# Tuning a minibinder against a ribosome hibernation promoting factor

The target is a ribosome hibernation promoting factor from unclassified Candidatus Dadabacteria, or possibly one domain of it. Proteins of this family help bacteria hold their ribosomes in an inactive state.

The site spans helices, strands and loops, mixing aromatic and aliphatic side chains with charged ones. The binder has 70 residues and three helices.

Target sequence: MNIELIGKGIDVSEDLKSYVEHKLSTFEQHLREVGEGEVEVVVTLNVEKHRQRHRVDIDVYLKTPGGGALHAWEESNDIYMSLEFALDDIEKQLNRLKERRLERRKEIAREKTKSHNEEVSSSPLELVVEEKFPILKPISVEEALMVLQDEGRFFLPFRNAETGEISVIYRKKSGKYGLVSS

Starting binder: DDDDDDDAMDEILRAFKRFIREYAGNLEFIRKVLEAFKEDGFNREIIRIAEKYFRKIERIKEERERFQQQ

Modelled complex:
């Protein structure tokens, strides 16, 4: 398994490189079950520090007769968390590939061309953006409650203007509302 | 009401996943939120899934610490 690690906006330390290689080694058996020969994996780390955006893209190039590539990306405020979430998405794709290969071998025994492909996009497409009360804009508890009710949400993280801390307001089963402060 | 339960569960789970990802740097806060939901008797299956994601974050932080000590 060949691993390439690309950093954008971040210096890839030896600790981070070793961590990525360690996590990918746990997938090696899975990759061997669906690919033939050497599998190439490219991990791209893209960090925008002033926006707390740590994005990880994982591209897996399988050496198969029909060709094959897997791609997943995740973004959070912690590069290690983004990596783990993206790896989970890749694992789901690998599991679906294994299921499809098993079905394909049975299909070749009957008749082909009719293959149900459950393409599962693993990218949580969204990006930026749902505006979920950015950390930079505090609101009052009353305002947070109004947002919770207006958007029909069960809970809402927000920055509390009265305390300056991140809090969660949520709807209790009783019909009242609870508040959890950090 | 009955079909709404499944949609509400999916929405809550997505919101938990986003919350955990966004606030992954503050495990104690996430724990407080999950405990509050558990004490309220919130849907046990959703809480179980959310706790699974929380433990994954804990393992990631522990694993990162071990690598940094090498």
């Amino acid at each position: 398994m060949n691993i390439e690690l690309i950093g954008k906006g971040i210096d890839v330390s030896e600790d981070l490189k070793s961590y990525v290689e360690h996590k990918l080694s746990t997938f090696e058996q899975h990759l061997r079950e669906v690919g033939e020969g050497e599998v190439e994996v490219v991990v791209t780390l893209n960090v925008e520090k002033h926006r707390q955006r740590h994005r990880v893209d994982i591209d897996v190039y399988l050496k198969t007769p029909g060709g094959g590539a897997l791609h997943a990306w995740e973004e959070s405020n912690d590069i290690y968390m983004s990596l783990e979430f993206a790896l989970d998405d890749i694992e789901k794709q690998l599991n679906r590939l294994k299921e499809r290969r098993l079905e394909r071998r049975k299909e070749i025994a009957r008749e082909k061309t009719k293959s149900h492909n459950e393409e599962v996009s693993s990218s949580p497409l969204e990006l930026v953006v749902e505006e979920k009360f950015p950390i930079l804009k505090p609101i009052s508890v009353e305002e947070a409650l109004m947002v919770l009710q207006d958007e029909g949400r069960f809970f809402l993280p927000f920055r509390n203007a009265e305390t300056g801390e991140i809090s969660v307001i949520y709807r209790k089963k009783s019909g009242k509302y609870g508040l959890v402060s950090s | 009401d009955d079909d709404d339960d499944d949609d509400a569960m999916d929405e809550i789970l997505r919101a938990f996943k986003r919350f955990i990802r966004e606030y992954a740097g503050n495990l104690e806060f996430i724990r407080k939120v999950l405990e509050a939901f558990k004490e309220d008797g919130f849907n046990r299956e959703i809480i179980r899934i959310a706790e699974k994601y929380f433990r994954k974050i804990e393992r990631i932080k522990e694993e990162r610490e071990r690598f940094q000590q090498q």

All structures and effects described here are computed, with the modelled interface judged in place of any measurement. Each variant makes two swaps in the binder and is compared with the best design so far, initially the starting binder.

## I12L and F37I

Binder I12 rests against target F154, and binder F37 against target F155 and Y170. Together, I12L and F37I are predicted to weaken binding greatly. The model cannot place the variant reliably, and both swaps are dropped. One possibility is that isoleucine cannot replace a flat ring between aromatic neighbours.

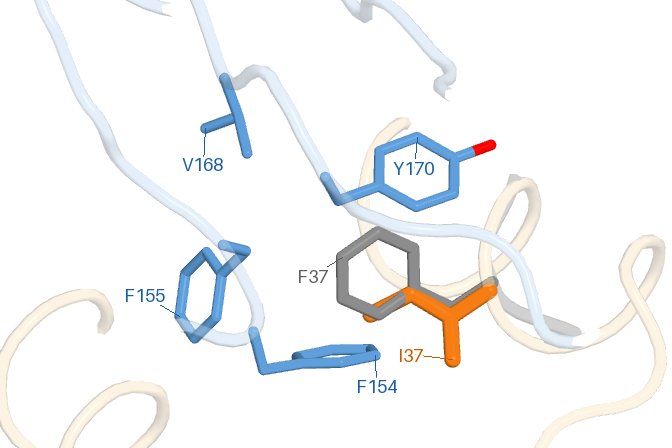
F37I near target F154, F155, V168 and Y170, with the old side chain gray, the new one orange and target residues blue. In every panel, a dashed line is a polar contact in that particular model; some don't hold up in repeat predictions, and the text doesn't count them.

## F19Y and F67N

Binder F19 lies against target F155, P157 and V168, while binder F67 meets target S18, Y19 and H22. The predicted effect of F19Y with F67N is negative, and neither is kept. No dependable pose emerges. Burying a hydroxyl at position 19 or losing the ring at 67 could each be costly.

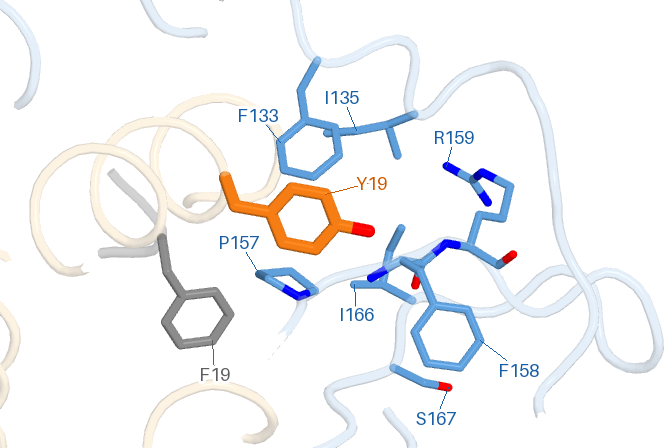
F19Y near target F133, P157 and I166.

## I60L and E63M

Binder I60 touches target Y80, M81 and E84. Binder E63 forms a salt bridge with target K23 but sits near the like-charged target E84. I60L with E63M leaves predicted binding about level, so neither is adopted. The pose shifts, and both new residues lack steady contacts. New bonds from binder D40 to target Y170 and K172 may compensate.

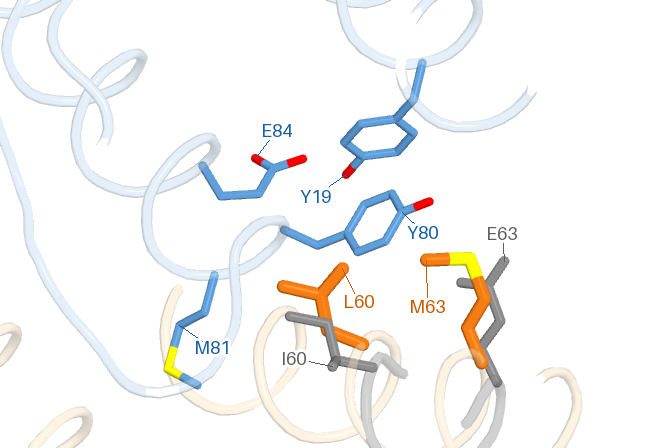
I60L and E63M near target Y19, Y80, M81 and E84, with the old binder laid onto the new pose.

## F29K and F37G

Binder F29 nestles among target I166, S167, V168 and V180 through S182, and binder F37 contacts target F155 and Y170. F29K with F37G has a strongly negative predicted effect and is discarded. The pose becomes uncertain, plausibly because one ring gives way to a charge on a largely nonpolar surface and the other disappears altogether.

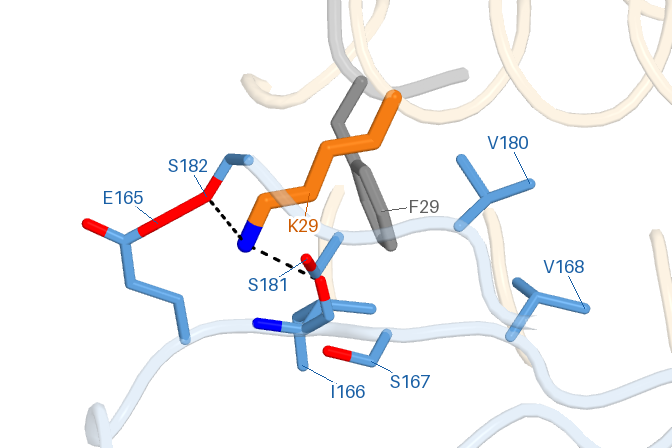
F29K near target I166, V168 and V180.

## I57V and E63T

Binder I57 touches target M81, and binder E63 pairs with target K23. Predicted binding hardly changes with I57V and E63T, which are set aside. Valine still reaches target M81, while threonine only grazes target Y19. The salt bridge seems dispensable, perhaps because the same glutamate also repels target E84.

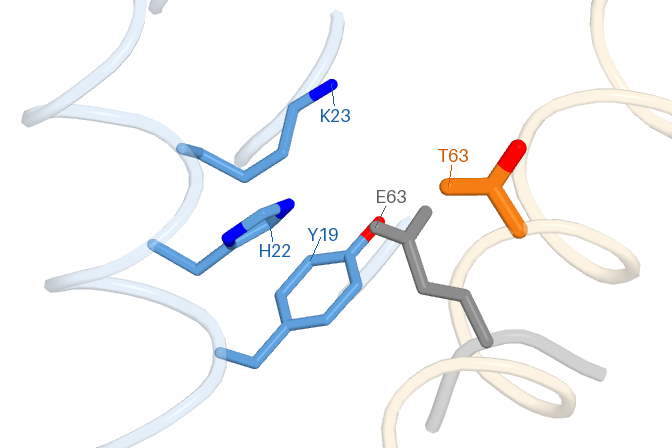
E63T near target Y19, H22 and K23.

## Y23F and E28P

Binder Y23 sits against target P157 and I166, whereas binder E28 has no lasting target contact. The predicted effect of Y23F with E28P is neutral, and the starting binder stays. Phenylalanine keeps the same partners and proline finds none, suggesting that the tyrosine hydroxyl contributes little.

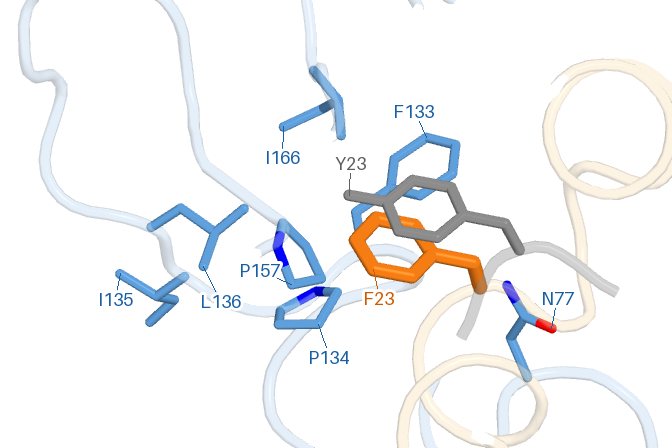
Y23F near target P157 and I166.

## F29Y and E63K

Binder F29 occupies the patch around target I166, V168 and V180, and binder E63 pairs with target K23. F29Y with E63K is predicted to weaken binding sharply, so both are dropped. No reliable pose is found. The hydroxyl may fit the patch poorly, or the new lysine may repel target K23.

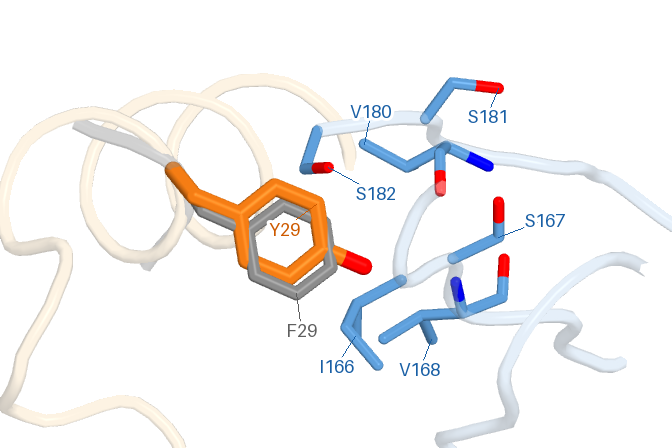
F29Y near target I166, V168 and V180, with the variant laid onto the earlier design's pose.

## E22R and Y23F

Binder E22 makes a backbone hydrogen bond to target N77, and binder Y23 touches target P157 and I166. E22R with Y23F is predicted to strengthen binding, and this becomes the best design so far.

R22 retains a backbone bond to target N77, lies along target F133, P134 and L136, and hydrogen-bonds to the backbone of P134. Binder F23 meets target L136 and I166. Since the earlier variant containing Y23F was neutral, arginine is the likelier contributor: its long chain can cover nonpolar surface while its tip donates hydrogen bonds.

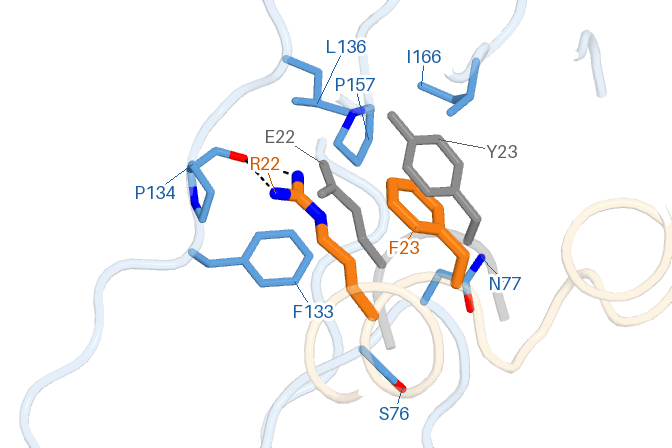
E22R and Y23F near target N77, F133, P134, L136 and I166.

## A36M and R64Y

Binder A36 touches target Y170. Binder R64 lies against target Y19 and Y80 and forms a salt bridge with target D78. A large loss of binding is predicted for A36M with R64Y, and neither is kept. Methionine additionally reaches target V180, but tyrosine retains only target Y80, and binder R22 loses its bond to target N77. Crowding at position 36 or the lost arginine contacts could be responsible.

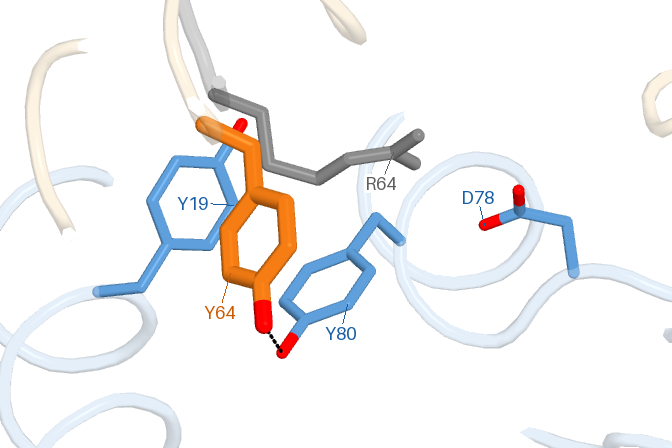
R64Y near target Y19, D78 and Y80.

## K61E and F67Y

Binder K61 touches target M81, and binder F67 meets target S18, Y19 and H22. The predicted effect of K61E with F67Y is strongly negative, so the pair is discarded. Glutamate has no stable partner, and tyrosine keeps only target H22. The pose shifts and binder R22 loses its bonds to target N77 and P134, suggesting that changes on helix 3 can unsettle distant contacts.

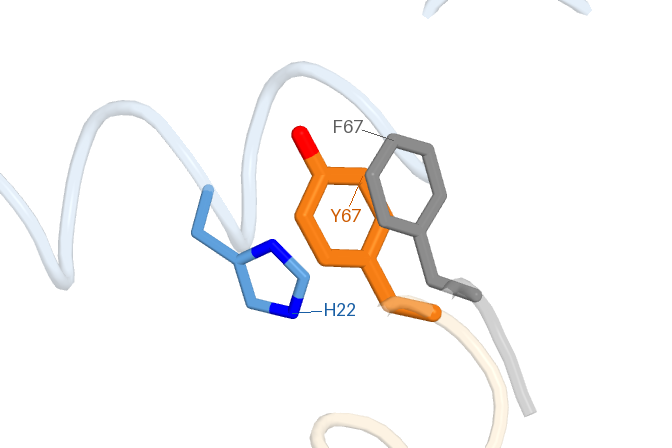
F67Y near target H22, with the old binder laid onto the new pose.

## I12L and F42M

Binder I12 and F42 both contact target F154. I12L with F42M makes little predicted difference and is not carried forward. Leucine reaches target F154 and F155, while methionine loses steady contact. This tolerance of I12L points to F37I as the likelier problem in the first variant, although the background differs.

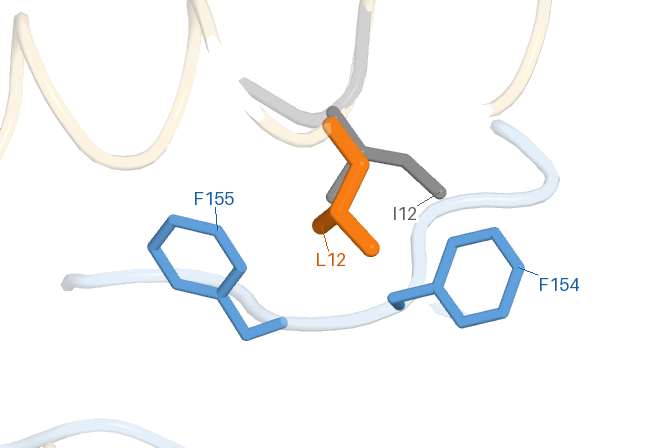
I12L near target F154 and F155.

## R22N and D40E

Binder R22 bonds to target N77 and P134 and lies along target F133 and L136. Binder D40 hydrogen-bonds to target Y170 and pairs with target K172. R22N with D40E is predicted to weaken binding substantially, and both are dropped.

Asparagine keeps only a backbone bond to target N77. Glutamate still touches target Y170 and K172, but trades its bonds to them for one to the backbone of target K173. The result fits a need for reach at position 22, though D40E may share the cost.

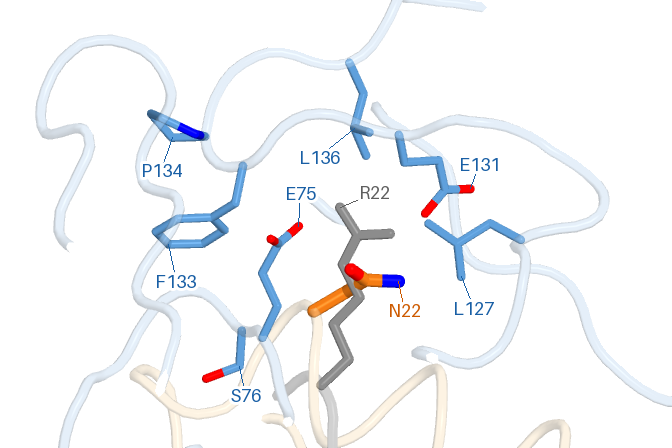
R22N near target F133, P134 and L136.

## F23Y and I60E

Binder F23 contacts target L136 and I166, and binder I60 contacts target M81 and E84. With F23Y and I60E, predicted binding is essentially unchanged, and neither is adopted. Tyrosine keeps target I166, again suggesting that either ring serves. Glutamate sits beside the like-charged target E84, and the contacts do not explain why this is tolerated.

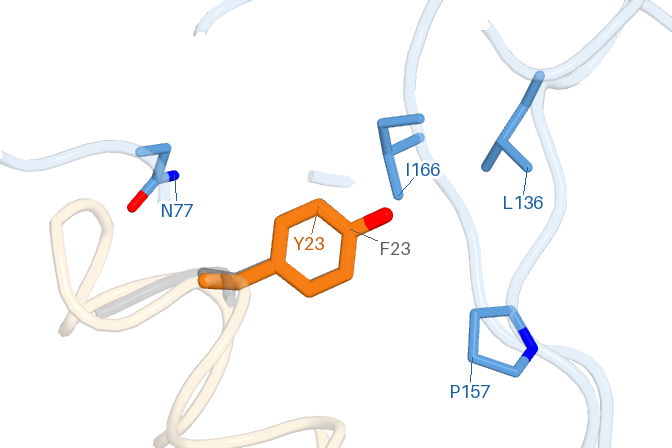
F23Y near target L136, P157 and I166.

## I12Q and R21K

Binder I12 touches target F154. Binder R21 forms salt bridges with target E74 and D89 and rests on target F85, but lies near the positive target K92. The predicted effect of I12Q with R21K is positive, giving a new best design so far.

Glutamine hydrogen-bonds to the backbone of target G152 and F154. Lysine keeps target E74 and F85, giving up the D89 bridge but escaping K92. Binder R22 now bonds to the backbone of target R51 and Q52 instead of P134. Added hydrogen bonding or reduced repulsion could underlie the gain.

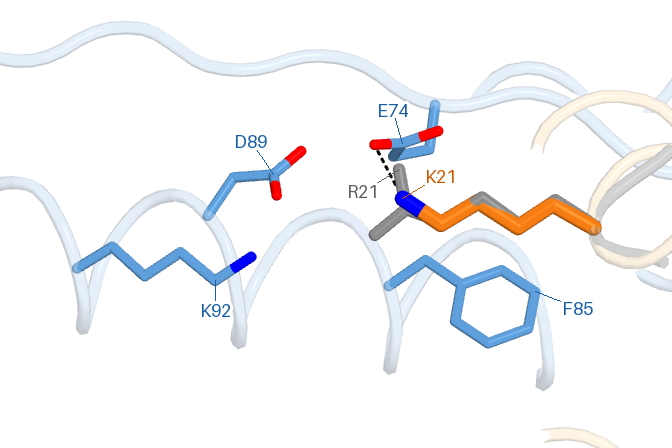
R21K near target E74, F85, D89 and K92.

## A24F and F42E

Binder A24 sits against target M81 and F85, and binder F42 against target F154. A24F with F42E is predicted to weaken binding, so neither is kept. Phenylalanine meets target D78 and M81, and glutamate gains a salt bridge and backbone bond with target R171. However, binder R22 loses its bonds to target R51, Q52 and N77, perhaps displaced by the bulky ring nearby.

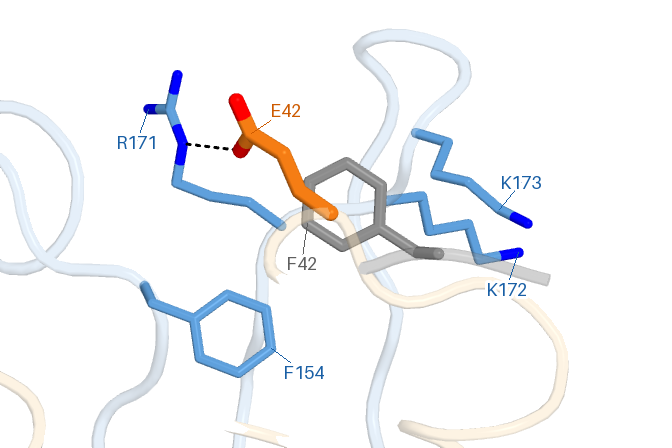
F42E near target F154, R171 and K172.

## A15P and D40N

Binder A15 just brushes target F155, and binder D40 lies against target K172. A15P with D40N is predicted to strengthen binding, and both are carried forward.

Proline makes no steady contact, while asparagine keeps target K172 and bonds to the backbone of target K173. Binder F37 gains target V168 and binder F42 gains target F155, although binder Q12 loses its backbone bonds. Better seating of these rings may explain the gain, but the two swaps cannot be separated.

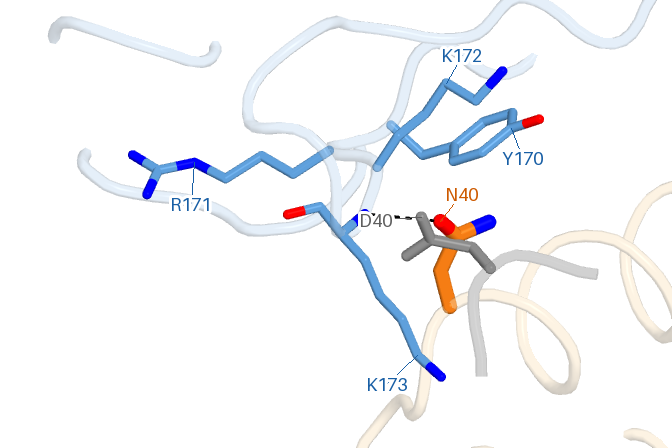
D40N near target Y170, K172 and K173.

## The resulting design

The best design overall carries I12Q, A15P, R21K, E22R, Y23F and D40N. It has a confidently modelled interface and is predicted to bind much more strongly than the starting binder.

Final binder: DDDDDDDAMDEQLRPFKRFIKRFAGNLEFIRKVLEAFKENGFNREIIRIAEKYFRKIERIKEERERFQQQ

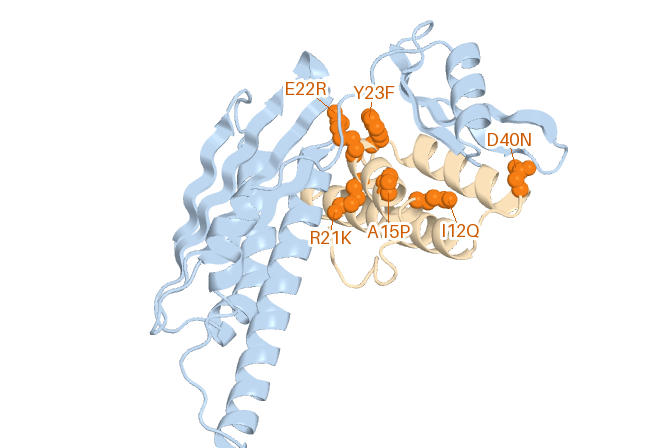
The whole final complex, with the target pale blue, the binder pale orange and side chains that differ from the start as orange spheres.

## What this target wants from a binder

The predictions favor an aromatic core, with binder F19, F29 and F37 covering the target surface around F155, P157, I166, V168, Y170 and V180. Either phenylalanine or tyrosine suits binder position 23.

Beside that core, they favor a long arginine at binder position 22, lysine at 21 to pair with target E74, a small residue at 24, and asparagine at 40 near the backbone of target K173. On helix 3, they favor keeping binder R64 against target D78 and Y80, and binder F67 against target Y19 and H22. Binder positions 57, 60 and 63 appear more forgiving.

The predictions argue against removing or adding hydroxyls to the rings at binder positions 19, 29 and 67, removing the ring at 37, shortening R22, or adding bulk at 24 and 36. Because every swap came with a partner, these preferences remain inferences.